# Mutating a minibinder against a bacterial polyketide cyclase

The target is a bacterial polyketide cyclase, or possibly one domain of it. The site is a largely hydrophobic surface formed by helices and neighboring strands, with charged residues along its edges.

Target sequence: MGVTQVKGRKVVVRQPLNVLFELFLDLNNFTRNLPDGIQEKSEIKSTADTLLAKVQGFEMGLKVDERTPYSSIKYVQYGKSPIAFVFKVLLNPINEAETEFHLELDAALSGFFKMMLGSKLQGAIDKVTDELEKGFNGVIKY

Starting binder sequence: NFRRIIRFILRALKIFLAEIAEEVEEELERRRERDRDRDREEEEEEEEMRSLLSYARSYVYALSP

Co-folded model of the target and the binder:
């Protein structure tokens, strides 16, 4: 069993540091803001520290392991999940209106899955970073 | 307002899971096309792959409109 480590690229977004930290600080921020309809297909429960999503008999979740105000939040796997992981959101202030962030993921993948999926994790983290950059900057139109 | 940001996070998650499912499915197809019997290690790996595929597909379904 090995650990696959990937780091996303650093991006600067037009959000103050405290707004971004608040978003990630409390996992209820995710569940209180879910789109309509998602709970028709899933059972999602949260506290400030935990999030569980059950879909069709499967369960996945994450738990806050450490909060370092105002620079990082660390999450780990929670509940029944096929893969153990550590996921971090890292924040640095640029100025009063702009924050730099990047993501880090450590996933416990077996040797076979590491060979098959390892390169996909980097691409996936980069795509998550792209979507967060769009969301934090408010770019929606094409 | 976090609602808009959450939609982007959910889209990113769906894309991630769909890519995982696609890669697992492609590997299972490559193995099925081989012209030889599987050994025990390969049988175990394929069972794990099918399990992961089911997990990924279920969450992609939940994240779809």

The binder has 65 residues and two helices. Helix 1 runs along the target's helices, past F30, E131 and A124, while helix 2 reaches from the target's F112 and F113 to the strands around F58 and M60.

All structures and effects on binding described here are computed, not measured. Each step mutates the best design so far, called the template, and is compared with it. Mutations always refer to the binder.

## Step 1: I6V+Y59I

The bottom line on I6V+Y59I is that predicted binding is unaffected, so the template stays. In helix 1, V6 keeps the isoleucine's contacts with target F30 and N33 and adds L34. In helix 2, Y59 lies against target A53, V55, F58 and M60 and hydrogen-bonds to the backbone there, whereas I59 touches only M60. The contacts do not explain why this loss costs so little.

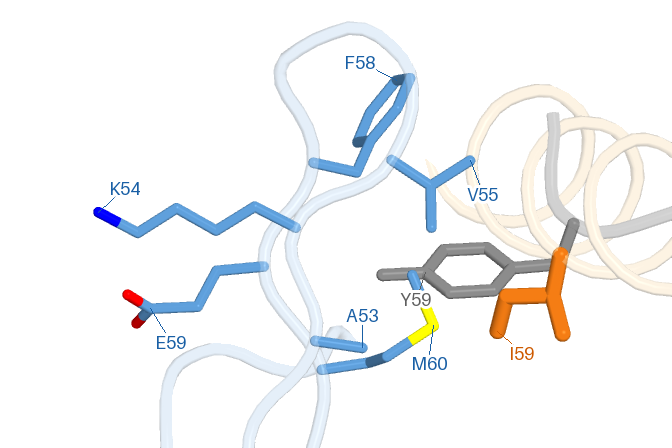
Y59I beside target A53, V55, F58 and M60, with the old side chain gray, the new one orange and target residues blue. Only one of the repeated predictions is pictured each time, with dashes for its possible hydrogen bonds; the discussion ignores those that don't recur across predictions.

## Step 2: L10A+S54V

Carrying L10A+S54V, the binder is predicted to be no stronger or weaker than the template, which is retained. Shortening L10 in helix 1 gives up target L34 and P35, leaving a glancing contact with I38. In helix 2, valine meets target F58 just as serine does. New contacts from binder F16 and L17 may offset the lost packing.

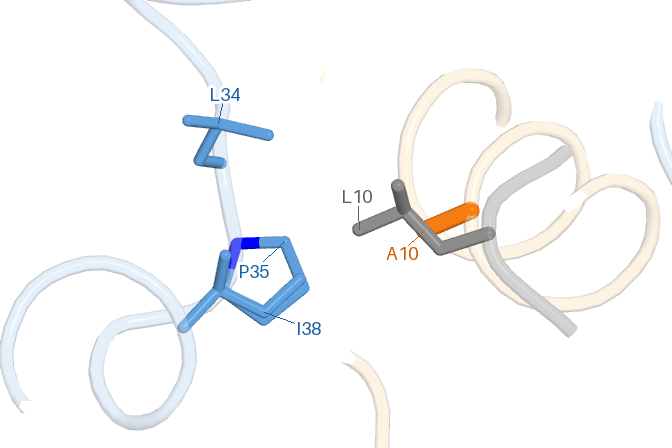
L10A near target L34, P35 and I38.

## Step 3: E19I

The E19I variant is predicted to bind far more tightly and becomes the template. E19, in helix 1, forms a salt bridge with target K127; isoleucine instead rests against A124. Nearby, binder F16 gains contacts with target L105 and V128. An exposed salt bridge is often worth little because water competes for both charges, so extending the helix's hydrophobic face is plausibly the better trade.

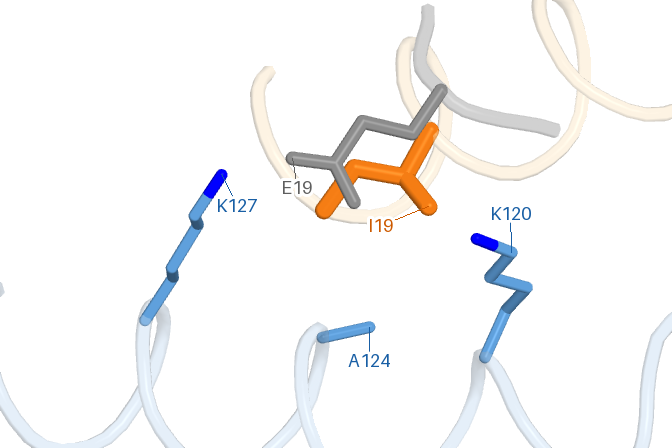
E19I with target K120, A124 and K127.

## Step 4: E45Q

According to the model, E45Q probably does not alter affinity, and it is not kept. Glutamate and glutamine both lean on target F112 from helix 2. Their shapes are similar, and the charge seems unimportant to this contact.

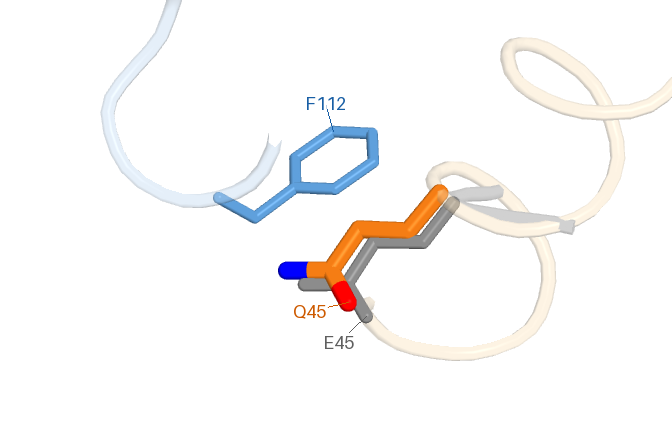
E45Q next to target F112.

## Step 5: F8R

The computed effect of F8R on binding is detrimental, so the template stands. F8, in helix 1, covers target K134 and G135. Arginine gains a salt bridge with target E131, but leaves G135 and brings its positive charge close to K134. Repulsion and lost packing may outweigh the new ion pair.

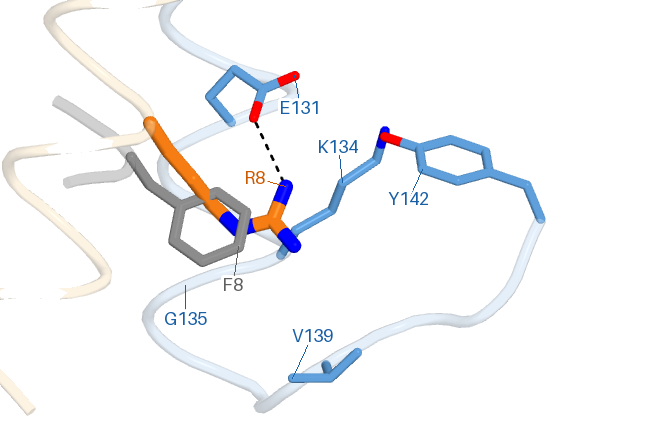
F8R among target E131, K134 and G135.

## Step 6: R11N+Y61F

For R11N+Y61F, the prediction comes down to unchanged binding, and neither mutation is kept. In helix 1, asparagine replaces the salt bridge to target E131 with a hydrogen bond. Near the end of helix 2, F61 still touches target K41, although the backbone hydrogen bond to it is gone. Neither the ion pair nor the tyrosine hydroxyl appears essential.

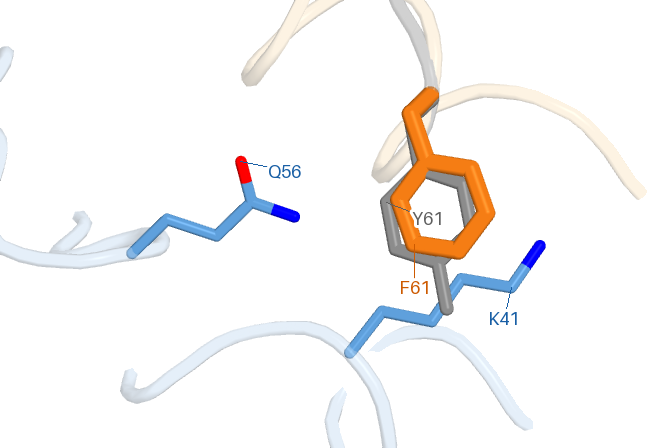
Y61F near target K41 and Q56.

## Step 7: I19E+Y59F

With I19E+Y59F, the binder is expected to be weaker than the template, and the pair is dropped. E19 regains the salt bridge to target K127 and leaves A124. F59 keeps the aromatic packing on the target's strands but has no hydroxyl to bond to their backbone. Undoing step 3 could explain the decline by itself, so this says little about the hydroxyl's value.

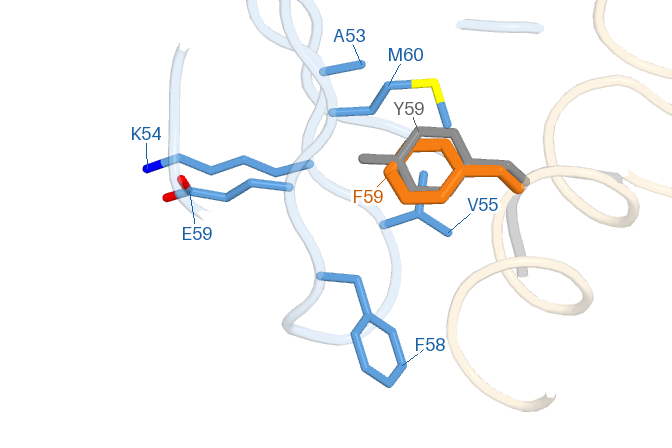
Y59F against target A53, V55, F58 and M60.

## Step 8: A12I

The A12I variant binds far less tightly in the prediction and is set aside. A12 in helix 1 sits against target V128 and E131. Isoleucine touches V128 and L132, while binder I9 loses its own contact with L132. The helices probably approach too closely here to accommodate a branched side chain, even a hydrophobic one.

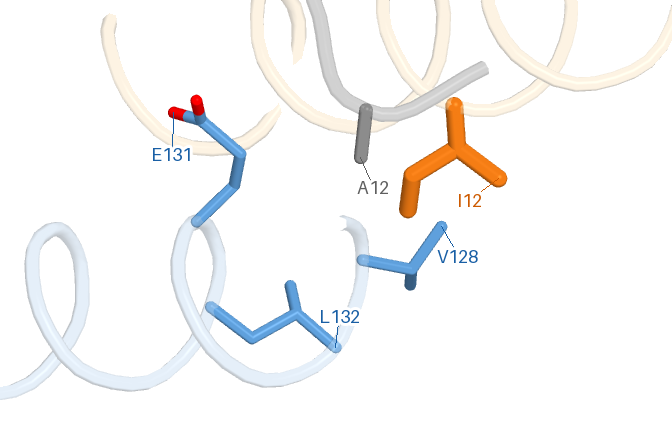
A12I facing target V128, E131 and L132.

## Step 9: A12S+E45W

The model suggests that A12S+E45W sharply lowers affinity, so the template is unchanged. Serine loses the contact with target V128 and only grazes K127 and E131. Tryptophan meets target F112, as glutamate does. A hydroxyl may be unwelcome in the tight, nonpolar space at position 12, but the bulky tryptophan could also be responsible.

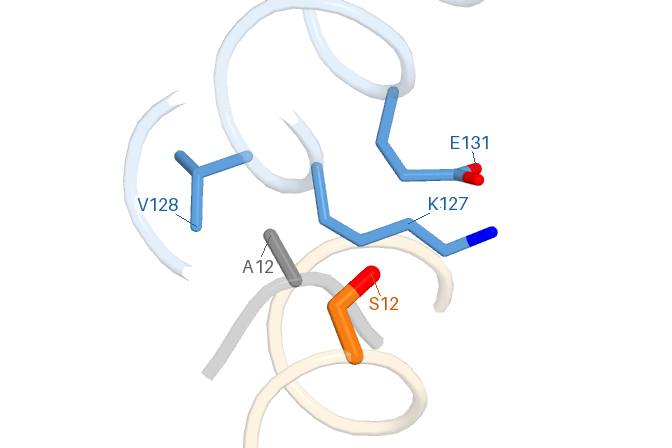
A12S with target K127, V128 and E131.

## Step 10: I6E+L10I

The predicted effect of I6E+L10I is neutral, and the pair is not adopted. E6 stays against target F30 and N33 and adds hydrogen bonds to the backbone of R32 and N33. I10 retains target P35 and I38 but loses L34. This edge of the site seems to accept a polar residue that finds partners.

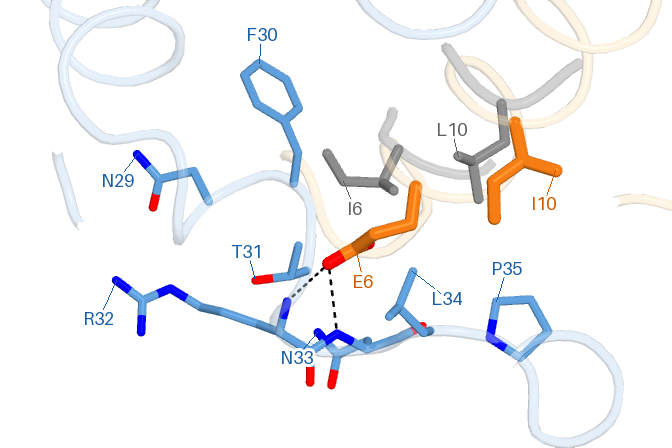
I6E+L10I beside target F30, R32, N33, L34 and P35.

## Step 11: Y59E+Y61R

The upshot of Y59E+Y61R is much poorer predicted binding, and both are discarded. The variant cannot be placed reliably on the target, so its contacts are unknown. Glutamate would put a charge where Y59 meets hydrophobic target V55, F58 and M60, and arginine would put a positive charge near target K41. Either could be damaging.

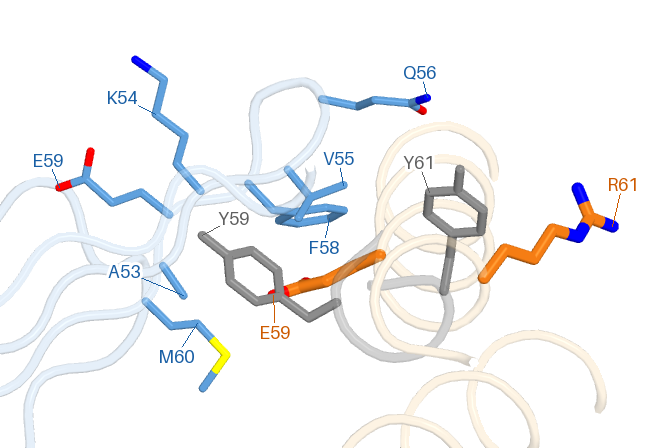
The Y59E+Y61R positions near target V55, Q56, F58 and M60.

## Step 12: F16I+Y55K

Carrying F16I+Y55K, the binder is predicted to be far weaker, so the template holds. In helix 1, F16 spans target L105, L121, A124 and V128; the shorter isoleucine reaches only A124 and V128. In helix 2, K55 preserves the tyrosine's hydrogen bond to the backbone of target E59 and its contacts with F58 and M60, but loses P82. Both mutations remove a well-packed ring, and their costs cannot be separated.

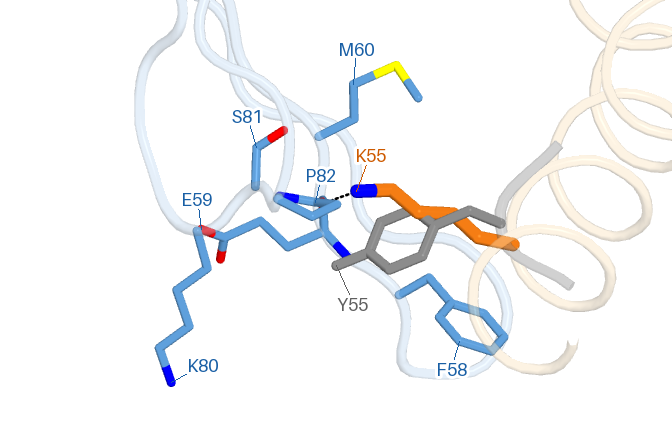
Y55K with target F58, E59, M60 and P82.

## Step 13: F8T+S64P

The F8T+S64P variant is modelled as a tighter binder and becomes the template. T8 leaves target K134, nestles against L132, G135 and F136, and hydrogen-bonds to Y142. In the binder's tail, proline gives up a backbone hydrogen bond to target K41 and only brushes P35 and I38. Threonine may fit more closely than phenylalanine without arginine's charge problem, though the gain belongs to the pair.

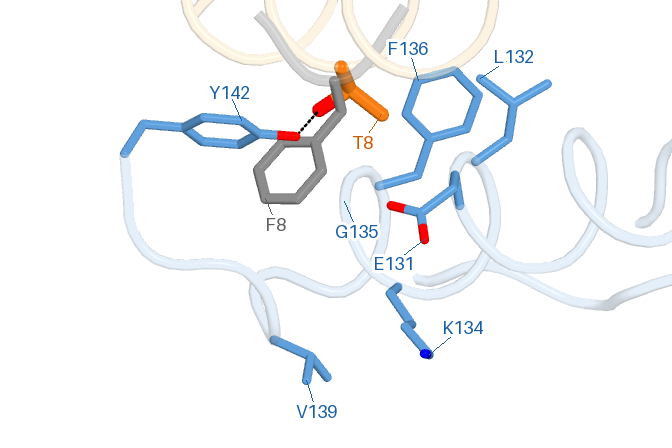
F8T among target L132, G135, F136 and Y142.

## Step 14: I5E+E48D

By the model's estimate, I5E+E48D boosts affinity, and both mutations join the template. Near the start of helix 1, E5 keeps the isoleucine's contacts with target L23 and F136 and turns a simple contact with Q15 into a hydrogen bond. In helix 2, the shorter D48 keeps target F113 but loses F112. Binder F2 also gains target V19 and E22. Glutamate may suit a spot that is partly greasy and partly polar, but neither mutation is tested alone.

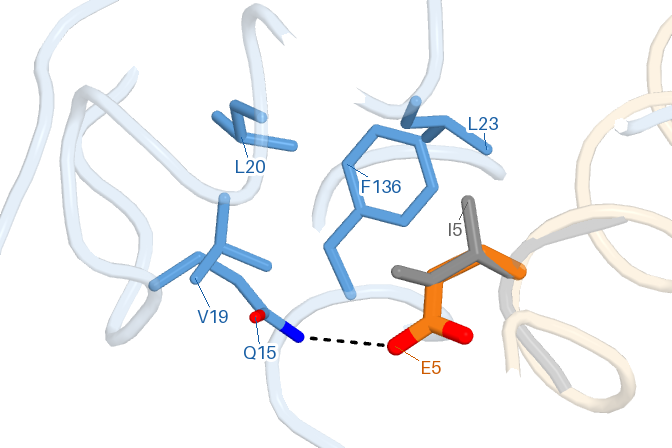
I5E with target Q15, L23 and F136.

## Step 15: I9L+Y55F

The computed effect of I9L+Y55F is strongly detrimental, and the pair is left behind. In helix 1, L9 keeps target L23, F24 and F30 but loses F136. F55 stays on target F58 and M60 and gains A53 and V55, but loses P82 and the hydrogen bond to the E59 backbone. Even conservative swaps can be costly, perhaps through shape at position 9 or the missing hydroxyl at 55.

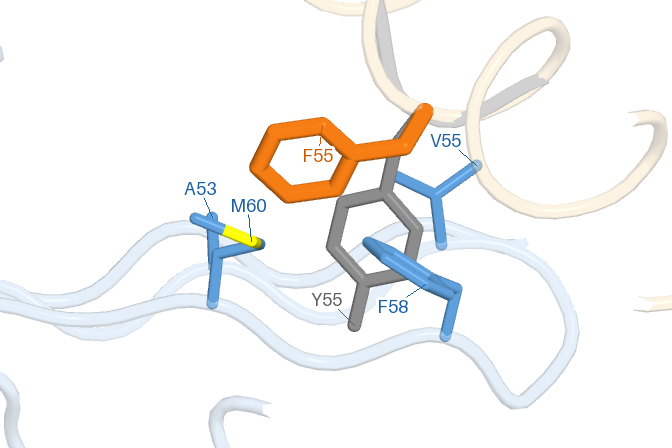
Y55F near target A53, V55, F58 and M60, with the old binder superimposed on the new pose.

## Step 16: Y61D

The net result of Y61D is unchanged predicted binding, so the tyrosine stays. Its packing against target K41 gives way to a hydrogen bond from the binder's backbone to that residue. The ring therefore appears dispensable.

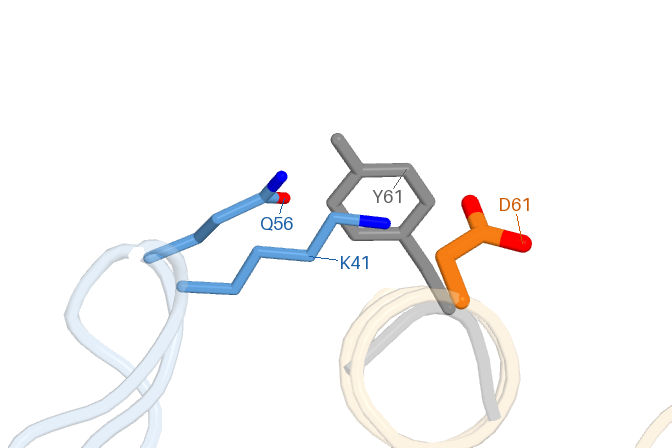
Y61D beside target K41 and Q56.

## Step 17: Y59I+A62L

With Y59I+A62L, the binder is expected to be weaker than the template, which is retained. I59 again loses the hydrogen bonds to the target backbone and touches only M60. At the end of helix 2, L62 keeps target K41 but trades V55 for I38, so neither position now contacts V55. Y59I is tolerated in step 1, which casts suspicion on the larger leucine or the combination, although the template has changed since.

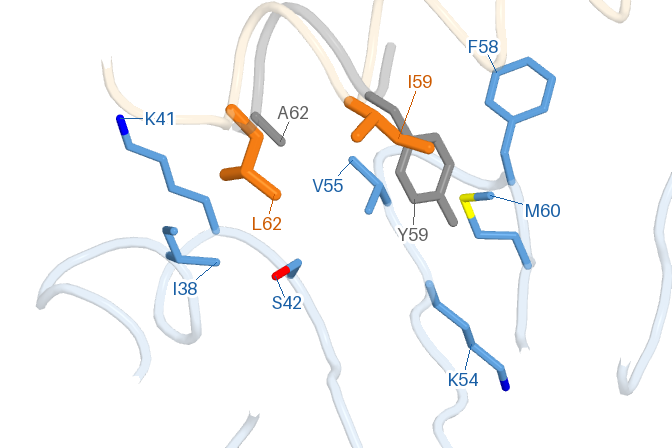
Y59I+A62L with target I38, K41, V55, F58 and M60.

## Step 18: L10I+E27P

The L10I+E27P variant is predicted to bind far less tightly and is not carried forward. In the template, L10 touches target P35 and E27 touches target M116; the variant yields no dependable arrangement to compare. Since L10I is tolerated in step 10, proline is the likelier cause. It lacks the backbone hydrogen-bond donor that a helix needs and could kink helix 1.

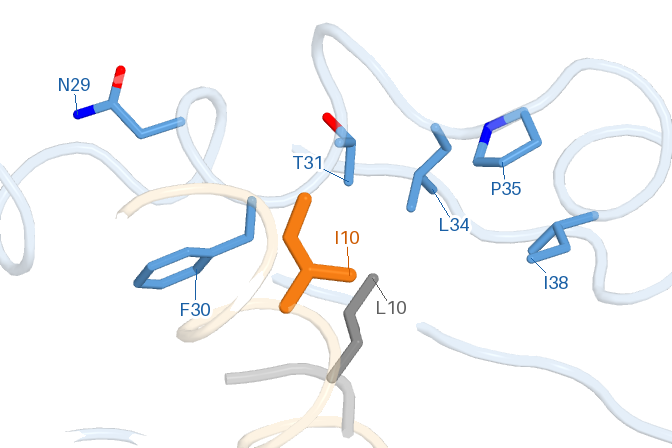
The L10I position near target F30, L34, P35 and I38.

## The resulting design

The best design comes from step 14 and carries I5E+F8T+E19I+E48D+S64P. It is predicted to bind far better than the starting binder, with a confidently modelled interface.

Final binder sequence: NFRREIRTILRALKIFLAIIAEEVEEELERRRERDRDRDREEEEEEEDMRSLLSYARSYVYALPP

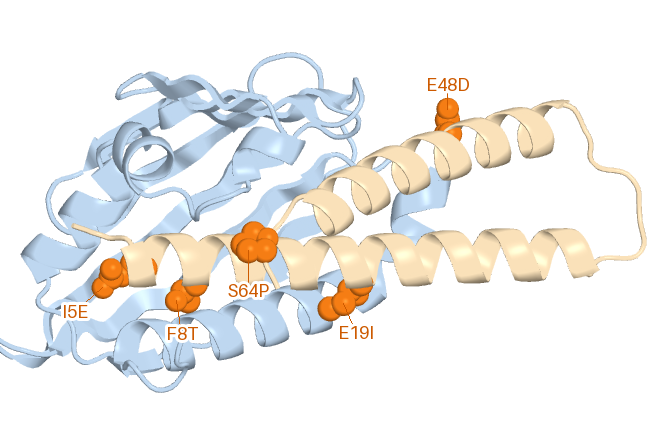
The final complex, with the target pale blue, the binder pale orange and the side chains that differ from the start as orange spheres.

## What this target wants from a binder

The predictions favor a closely fitted hydrophobic face on helix 1. The clearest evidence supports isoleucine over glutamate at binder position 19, beside target A124, and alanine over isoleucine at 12, against V128. They also favor keeping I9 against target F30 and F136, and F16 reaching to L105 and L121, though these are changed only in pairs.

Near the start of that helix, the favored designs have polar side chains that both pack and hydrogen-bond: binder E5 with target Q15, and binder T8 with target Y142. Each arrives with a second mutation, so its own contribution is uncertain.

On helix 2, the predictions favor keeping Y55 and Y59 against target F58 and M60, with a small residue at 62, although position 59 tolerates isoleucine in one setting. Binder M49 and L52 cover target F113 but are untested. Positions 6, 10, 11, 54 and 61 accept some variation.

The changes to avoid, on these predictions, are bulk at position 12, arginine at 8 beside target K134, charges at 59 and 61 together, and probably proline within helix 1. Salt bridges at the edge of this site appear to matter less than a close fit.